# Mutating a minibinder against a Crp/Fnr family regulator

The target is a Crp/Fnr family transcriptional regulator from Pseudomonadota, or possibly one domain of it.

Target sequence: MKDWEKRMLAAARDLEEGERETVIGFAEYLGQRGEKEERPTPEPVDIPRPEKESVVKAIRRLSATYPMLDKAKMLDETSQLMAEHTLQGREADSVIDELETVFYRHYERNFGTAGEDGE

Starting binder: SKEELRKILKRARAYKKELKEEIKREEERAKNGIEPDGLSVEELEKFLSVKEEEERIVKKLLAQ

All structures and binding effects described here are computed rather than measured.

## Trial 1: Y to V at position 15, L to Y at position 19

Both mutations fall in the binder's first helix. Y15 lies against target V55, V56, H85 and T86, hydrogen bonding to H85 and the V55 backbone, while L19 touches target V56.

With this pair adopted, the target is predicted to be held more tightly, and the variant becomes the running best. V15 meets target M82 and T86, and Y19 spans target V56 and M82. Moving the ring one helical turn may fit this largely hydrophobic patch better, though neither mutation can take the credit alone.

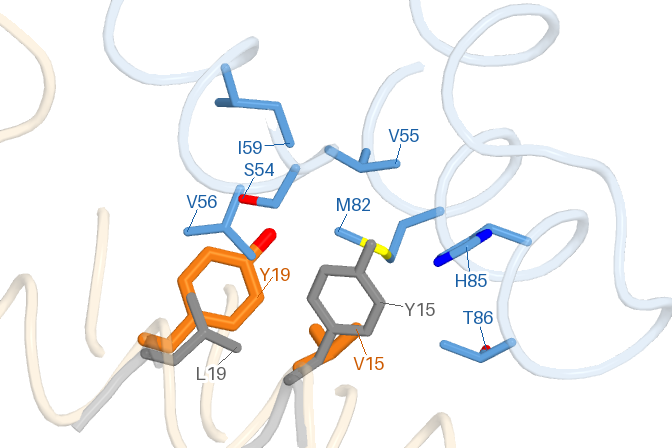
Y to V at position 15 and L to Y at position 19, with old side chains gray, new ones orange, and target residues including V56, M82 and T86 blue. Each close-up shows one of several predicted models, with close polar atoms joined by dashes; some don't hold up in repeat predictions, and the text doesn't count them.

## Trial 2: D to Q at position 37, F to W at position 47

D37, in the binder's loop, grazes target R60 and A64. F47, in the second helix, rests on target L75 and T78.

In silico, these mutations should lower affinity, so both are dropped. Q37 makes a backbone hydrogen bond with target R60, and W47 reaches target I59, M74, L75 and M82. However, binder V15 loses target M82 and T86, suggesting that the larger ring displaces the first helix.

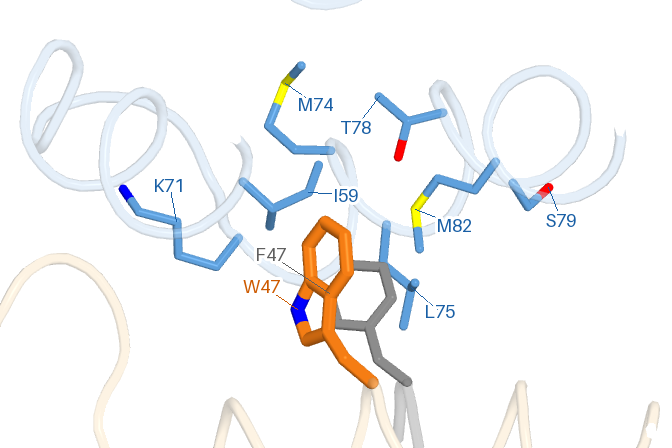
F to W at position 47, among target I59, M74, L75 and M82.

## Trial 3: A to I at position 12

A12, in the binder's first helix, only brushes target T86.

The mutation seems to help predicted binding and joins the running best. I12 lightly touches target T86 and L87, while elsewhere binder D37 gains a salt bridge to target R60 and binder F47 reaches target I59. The larger side chain may adjust how the binder sits, but its own contacts hardly explain the gain.

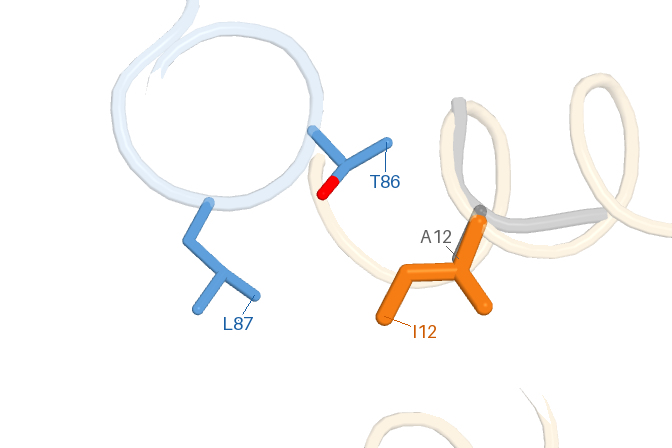
A to I at position 12, beside target T86 and L87.

## Trial 4: I to F at position 8, E to V at position 18, L to R at position 39

In the binder's first helix, I8 touches target L87, and E18 hydrogen bonds to target S54, leans on V56 and pairs with K57. In its loop, L39 nestles among target I59, R60, S63 and K71.

Should these mutations be adopted, the expected hold on the target is far weaker, so the running best stands. No reliable bound arrangement emerges. Plausibly, R39 is repelled by target R60 and K71, and V18 cannot replace the acid's polar bonds.

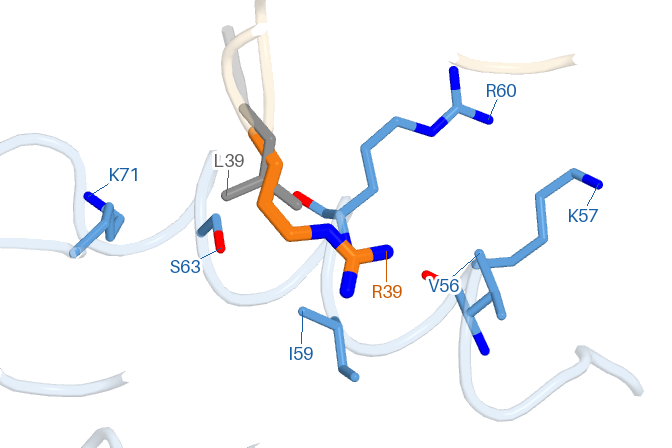
L to R at position 39, overlaid on the earlier pose with target I59, R60, S63 and K71.

## Trial 5: V to I at position 50

V50, in the binder's second helix, just reaches target S79.

By computation, this mutation should not appreciably alter affinity, and V50 stays. I50 skims target L75 and S79, probably burying too little extra surface to matter.

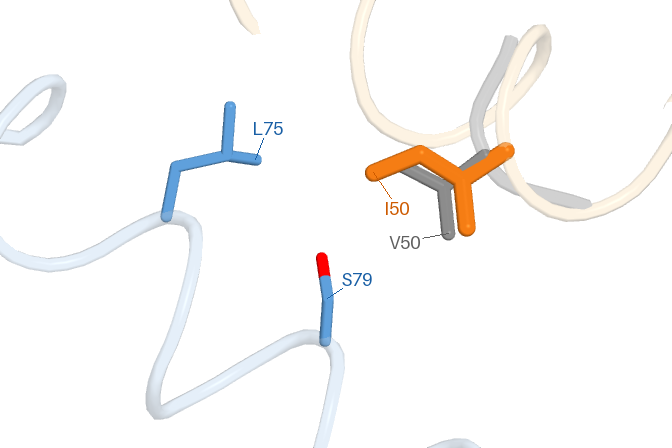
V to I at position 50, near target L75 and S79.

## Trial 6: K to R at position 24

K24, in the binder's first helix, has no lasting contact with the target.

The swap seems not to matter for modelled binding and is set aside. R24 keeps the positive charge and likewise stays clear of the interface.

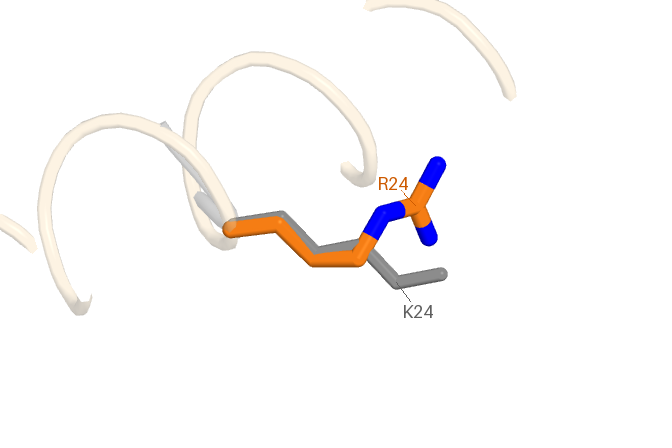
K to R at position 24, with no target residue close enough to draw.

## Trial 7: R to Y at position 11, V to F at position 15, K to V at position 51

Binder R11 hydrogen bonds to the backbone of target H85 and T86. Binder V15 and K51, from different helices, both touch target M82 and T86, with K51 also hydrogen bonding to that threonine.

With these mutations, the target is predicted to be held far more weakly, and none is kept. F15 contacts target V55, V56, M82, H85 and T86, but Y11 and V51 scarcely reach the target. The added packing apparently cannot repay the lost hydrogen bonds.

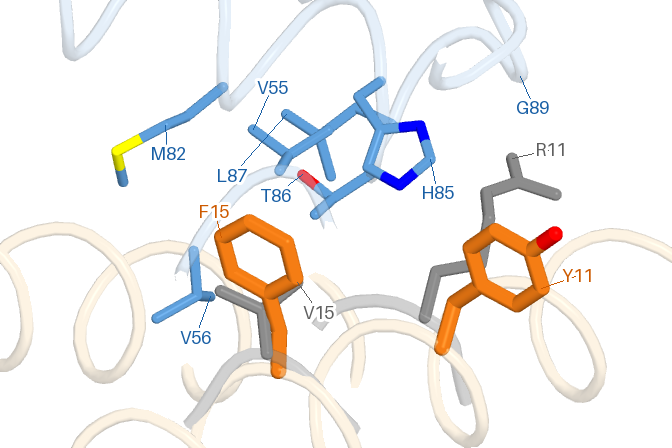
V to F at position 15 and R to Y at position 11, around target V56, M82, H85 and T86.

## Trial 8: I to K at position 8, F to D at position 47

Binder I8 covers target L87, and binder F47 lies across target I59, L75 and T78.

In silico, the pair should lower affinity sharply, leaving the running best unchanged. The binder cannot be placed with confidence. Both mutations put charges against mostly nonpolar surface, and aspartate in particular has almost no hydrocarbon to offer, which may explain the loss.

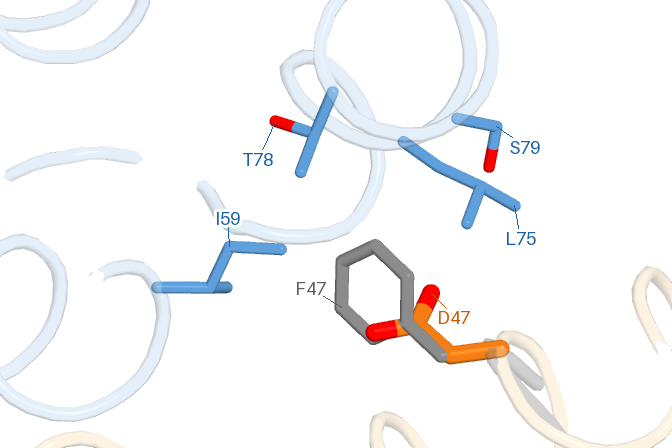
F to D at position 47, overlaid on the earlier pose with target I59, L75 and T78.

## Trial 9: Y to L at position 19, K to T at position 51, E to W at position 54

Binder Y19 spans target V56 and M82. In the second helix, K51 and E54 both hydrogen bond to target T86, and touch target M82 and L87 respectively.

Together, the mutations seem to make little difference to predicted binding and are not carried forward. L19 keeps only target V56 and T51 grazes target M82, but W54 spreads over target M82, A83, T86 and L87. Its broad ring may compensate for the lost bonds.

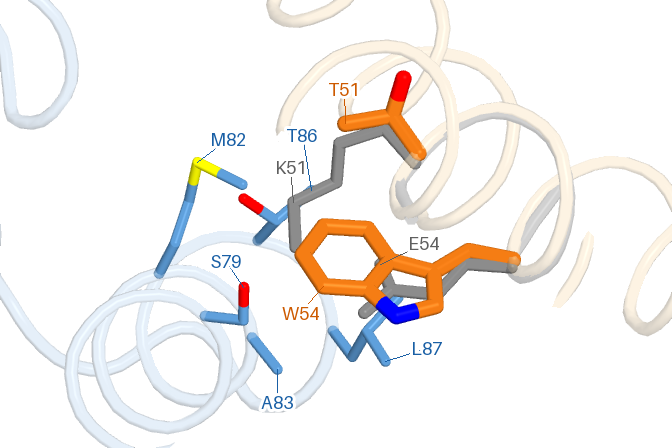
E to W at position 54 and K to T at position 51, facing target M82, A83, T86 and L87.

## Trial 10: I to M at position 12, R to A at position 25, E to D at position 54

On the binder, I12 brushes target T86 and L87, R25 sits near the like charge of target R60, and E54 engages target T86 and L87.

Should all three be adopted, the modelled grip becomes far weaker, so they are discarded. M12 settles against target T86 and L87, while A25 and D54 make no stable contact. Aspartate is probably too short to reach the threonine, and any relief from repulsion at position 25 fails to rescue the combination.

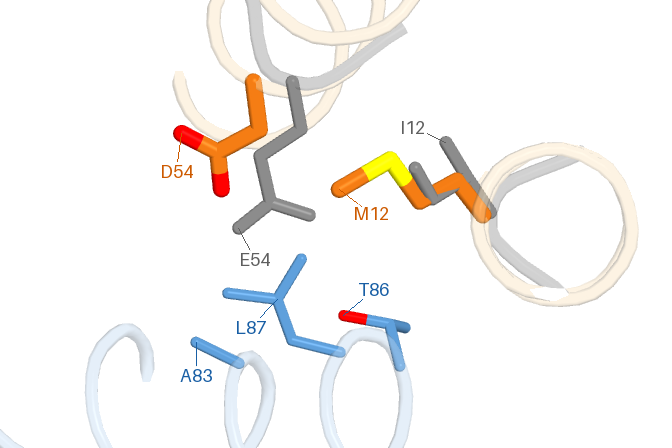
I to M at position 12 and E to D at position 54, near target A83, T86 and L87.

## Trial 11: E to K at position 28

E28, late in the binder's first helix, makes no persistent target contact.

Computationally, this charge reversal should leave affinity about the same, and E28 remains. K28 also finds no partner, which probably explains the indifference.

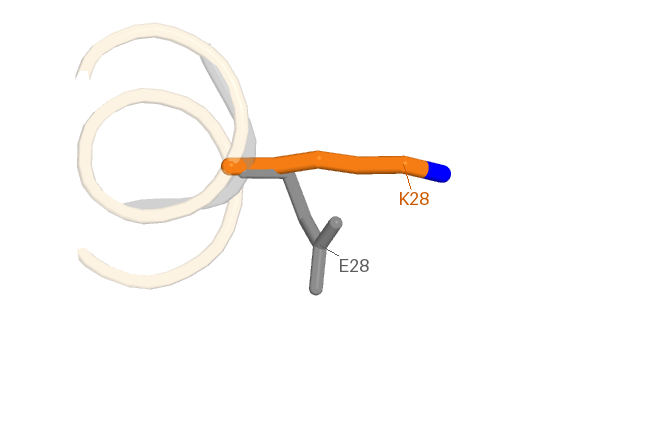
E to K at position 28, with no target residue within drawing range.

## Trial 12: E to M at position 18, F to W at position 47, E to M at position 54

The binder's E18 engages target S54, V56 and K57, its F47 covers target I59, L75 and T78, and its E54 meets target T86 and L87.

This set seems to hurt predicted binding badly and is rejected. There is no trustworthy pose to inspect. Methionine cannot reproduce either glutamate's polar bonds, and tryptophan may again fit poorly, but these effects cannot be separated.

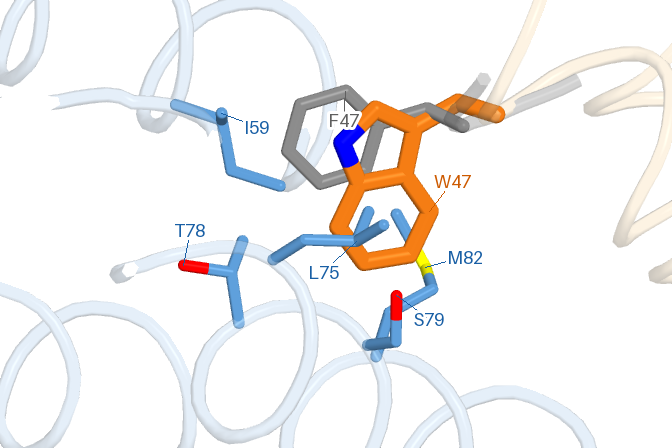
F to W at position 47, overlaid on the earlier pose with target I59, L75, T78 and M82.

## Trial 13: I to V at position 8, E to R at position 22, K to M at position 46

Binder I8 touches target L87, binder E22 forms salt bridges with target K57 and R60, and binder K46 skims target L75.

With these mutations in place, the target is expected to be held far more weakly, so the running best stays. The binder's placement becomes uncertain. R22 is the likeliest culprit, since it would confront two positive target residues with another positive charge.

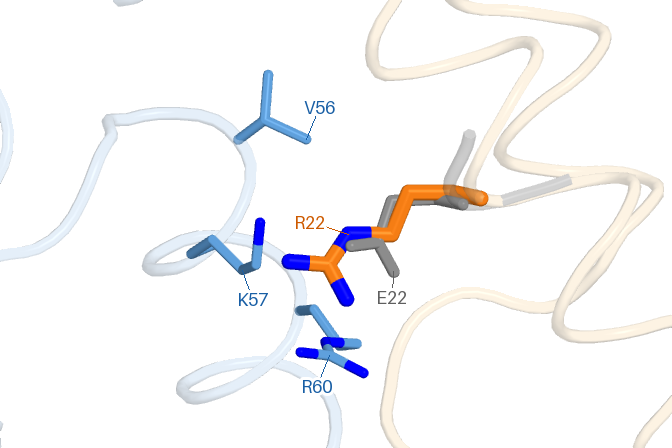
E to R at position 22, overlaid on the earlier pose with target V56, K57 and R60.

## Trial 14: D to Y at position 37, K to Q at position 51

Binder D37 pairs with target R60, while binder K51 lies on target M82 and hydrogen bonds to target T86.

In silico, these mutations should leave affinity roughly unchanged, and neither is retained. Y37 lies against target R60, R61 and A64, with a backbone hydrogen bond to R60, while Q51 only grazes target M82 and T86. New packing at the loop may balance the lost polar contacts.

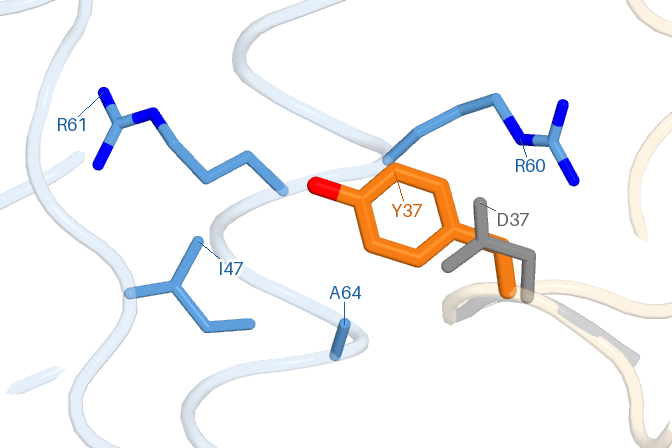
D to Y at position 37, beside target R60, R61 and A64.

## Trial 15: R to E at position 11, E to Y at position 18, K to W at position 51

All three binder residues make polar bonds: R11 to the backbone of target H85 and T86, E18 to target S54 and K57, and K51 to target T86.

The combination seems to damage computed binding severely and is dropped. No dependable complex results. E11 cannot donate hydrogen bonds as arginine does, and Y18 cannot form a salt bridge, so several anchors probably fail together.

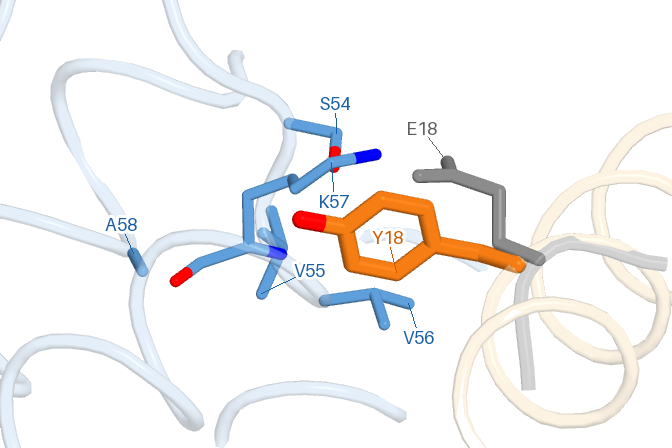
E to Y at position 18, overlaid on the earlier pose with target S54, V56 and K57.

## Trial 16: E to P at position 35, F to R at position 47, V to I at position 50

E35, in the binder's loop, has no regular target partner. Binder F47 covers target I59, L75 and T78, and binder V50 just reaches target S79.

Should these mutations be adopted, the predicted hold is tighter, so all three enter the running best. R47 lies along target L75 and hydrogen bonds to target T78, suggesting that a hydrocarbon stem with a polar tip suits this spot. Binder I50 and K46 also close onto target L75. P35 stays off the target but may stiffen the loop. I50 alone was neutral earlier, so the gain probably needs at least one of its companions.

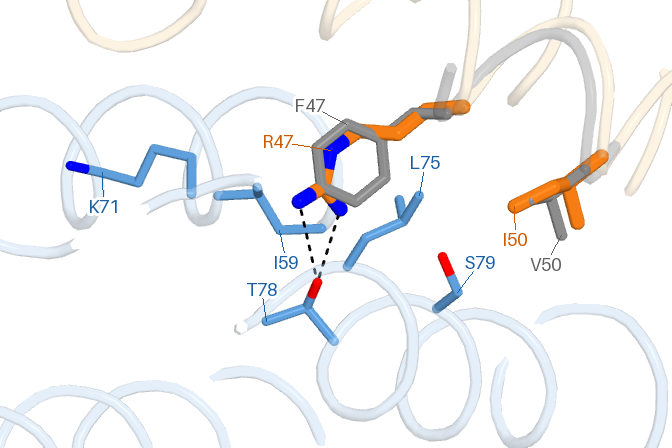
F to R at position 47 and V to I at position 50, around target L75, T78 and S79.

## Trial 17: L to H at position 39

L39, in the binder's loop, now sits against target S63 and K71.

By computation, this single mutation should lower affinity greatly, so L39 stays. No convincing bound position is found. Histidine's rigid, polar ring probably cannot tuck in where leucine does, suggesting that this loop residue is an anchor.

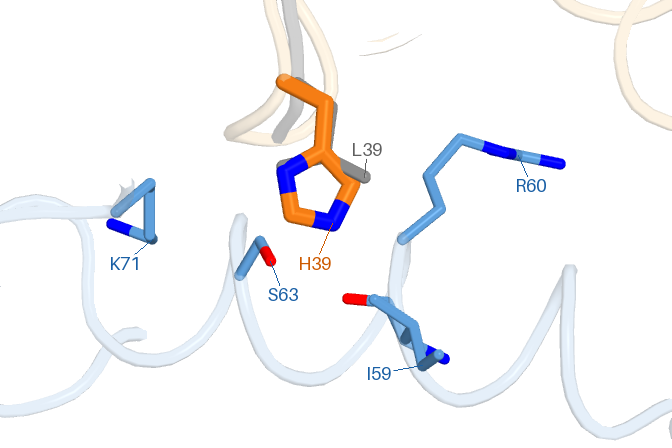
L to H at position 39, overlaid on the earlier pose with target I59, R60, S63 and K71.

## Trial 18: E to K at position 18, R to W at position 47

Binder E18 bonds to target S54 and K57 while touching V56, and binder R47 engages target L75 and T78.

The pair seems to hurt modelled binding greatly and is not kept. K18 retains only target V56 and brings a positive charge toward target K57. W47 covers target L75, T78 and S79 without the hydrogen bond. Farther away, binder E54 loses target T86 and L87, hinting that the whole binder shifts.

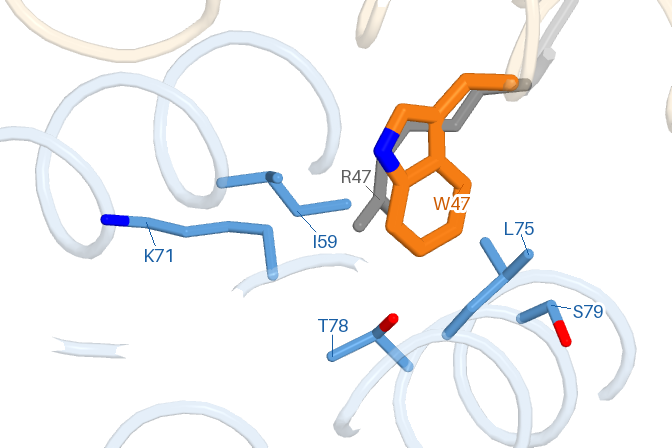
R to W at position 47, among target L75, T78 and S79.

## The final design

The overall best comes from trial 16 and is predicted to bind far better than the start. Its new residues are I12, V15, Y19, P35, R47 and I50.

Final binder: SKEELRKILKRIRAVKKEYKEEIKREEERAKNGIPPDGLSVEELEKRLSIKEEEERIVKKLLAQ

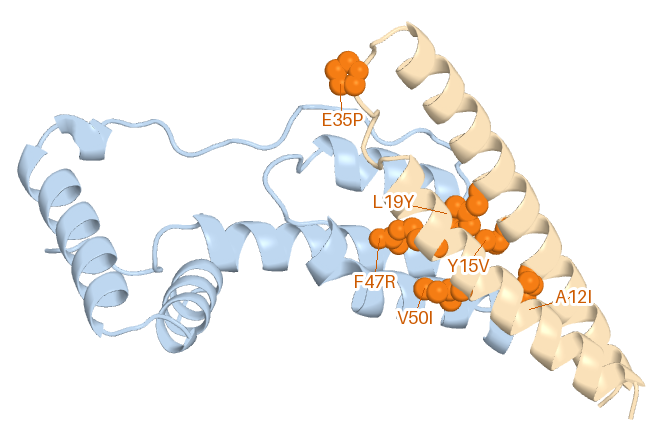
The final complex, with the target pale blue, the binder pale orange, and side chains that differ from the start as orange spheres.

## What this target wants from a binder

The predictions favor acids facing target K57 and R60, supplied by binder E18, E22 and D37. Every variant replacing E18 or E22 fares far worse, although always with other mutations present. Position 37 appears more tolerant.

Around target V56, M82 and T86, they favor isoleucine at binder position 12 and a small hydrophobic residue at 15, paired with tyrosine at 19. Binder I8 covers target L87, while binder R11, K51 and E54 hydrogen bond around target T86. Positions 51 and 54 can apparently trade those bonds for added packing, though without net gain.

In the binder's loop, the predictions favor leucine at 39. Facing target L75 and T78, they favor arginine at 47 with isoleucine at 50, in a design that also carries P35.

They argue against histidine or arginine at binder position 39, positive charge at 18 or 22, tryptophan or aspartate at 47, a shortened acid at 54, and replacing I8 or R11. Of these warnings, only histidine at 39 rests on an isolated mutation.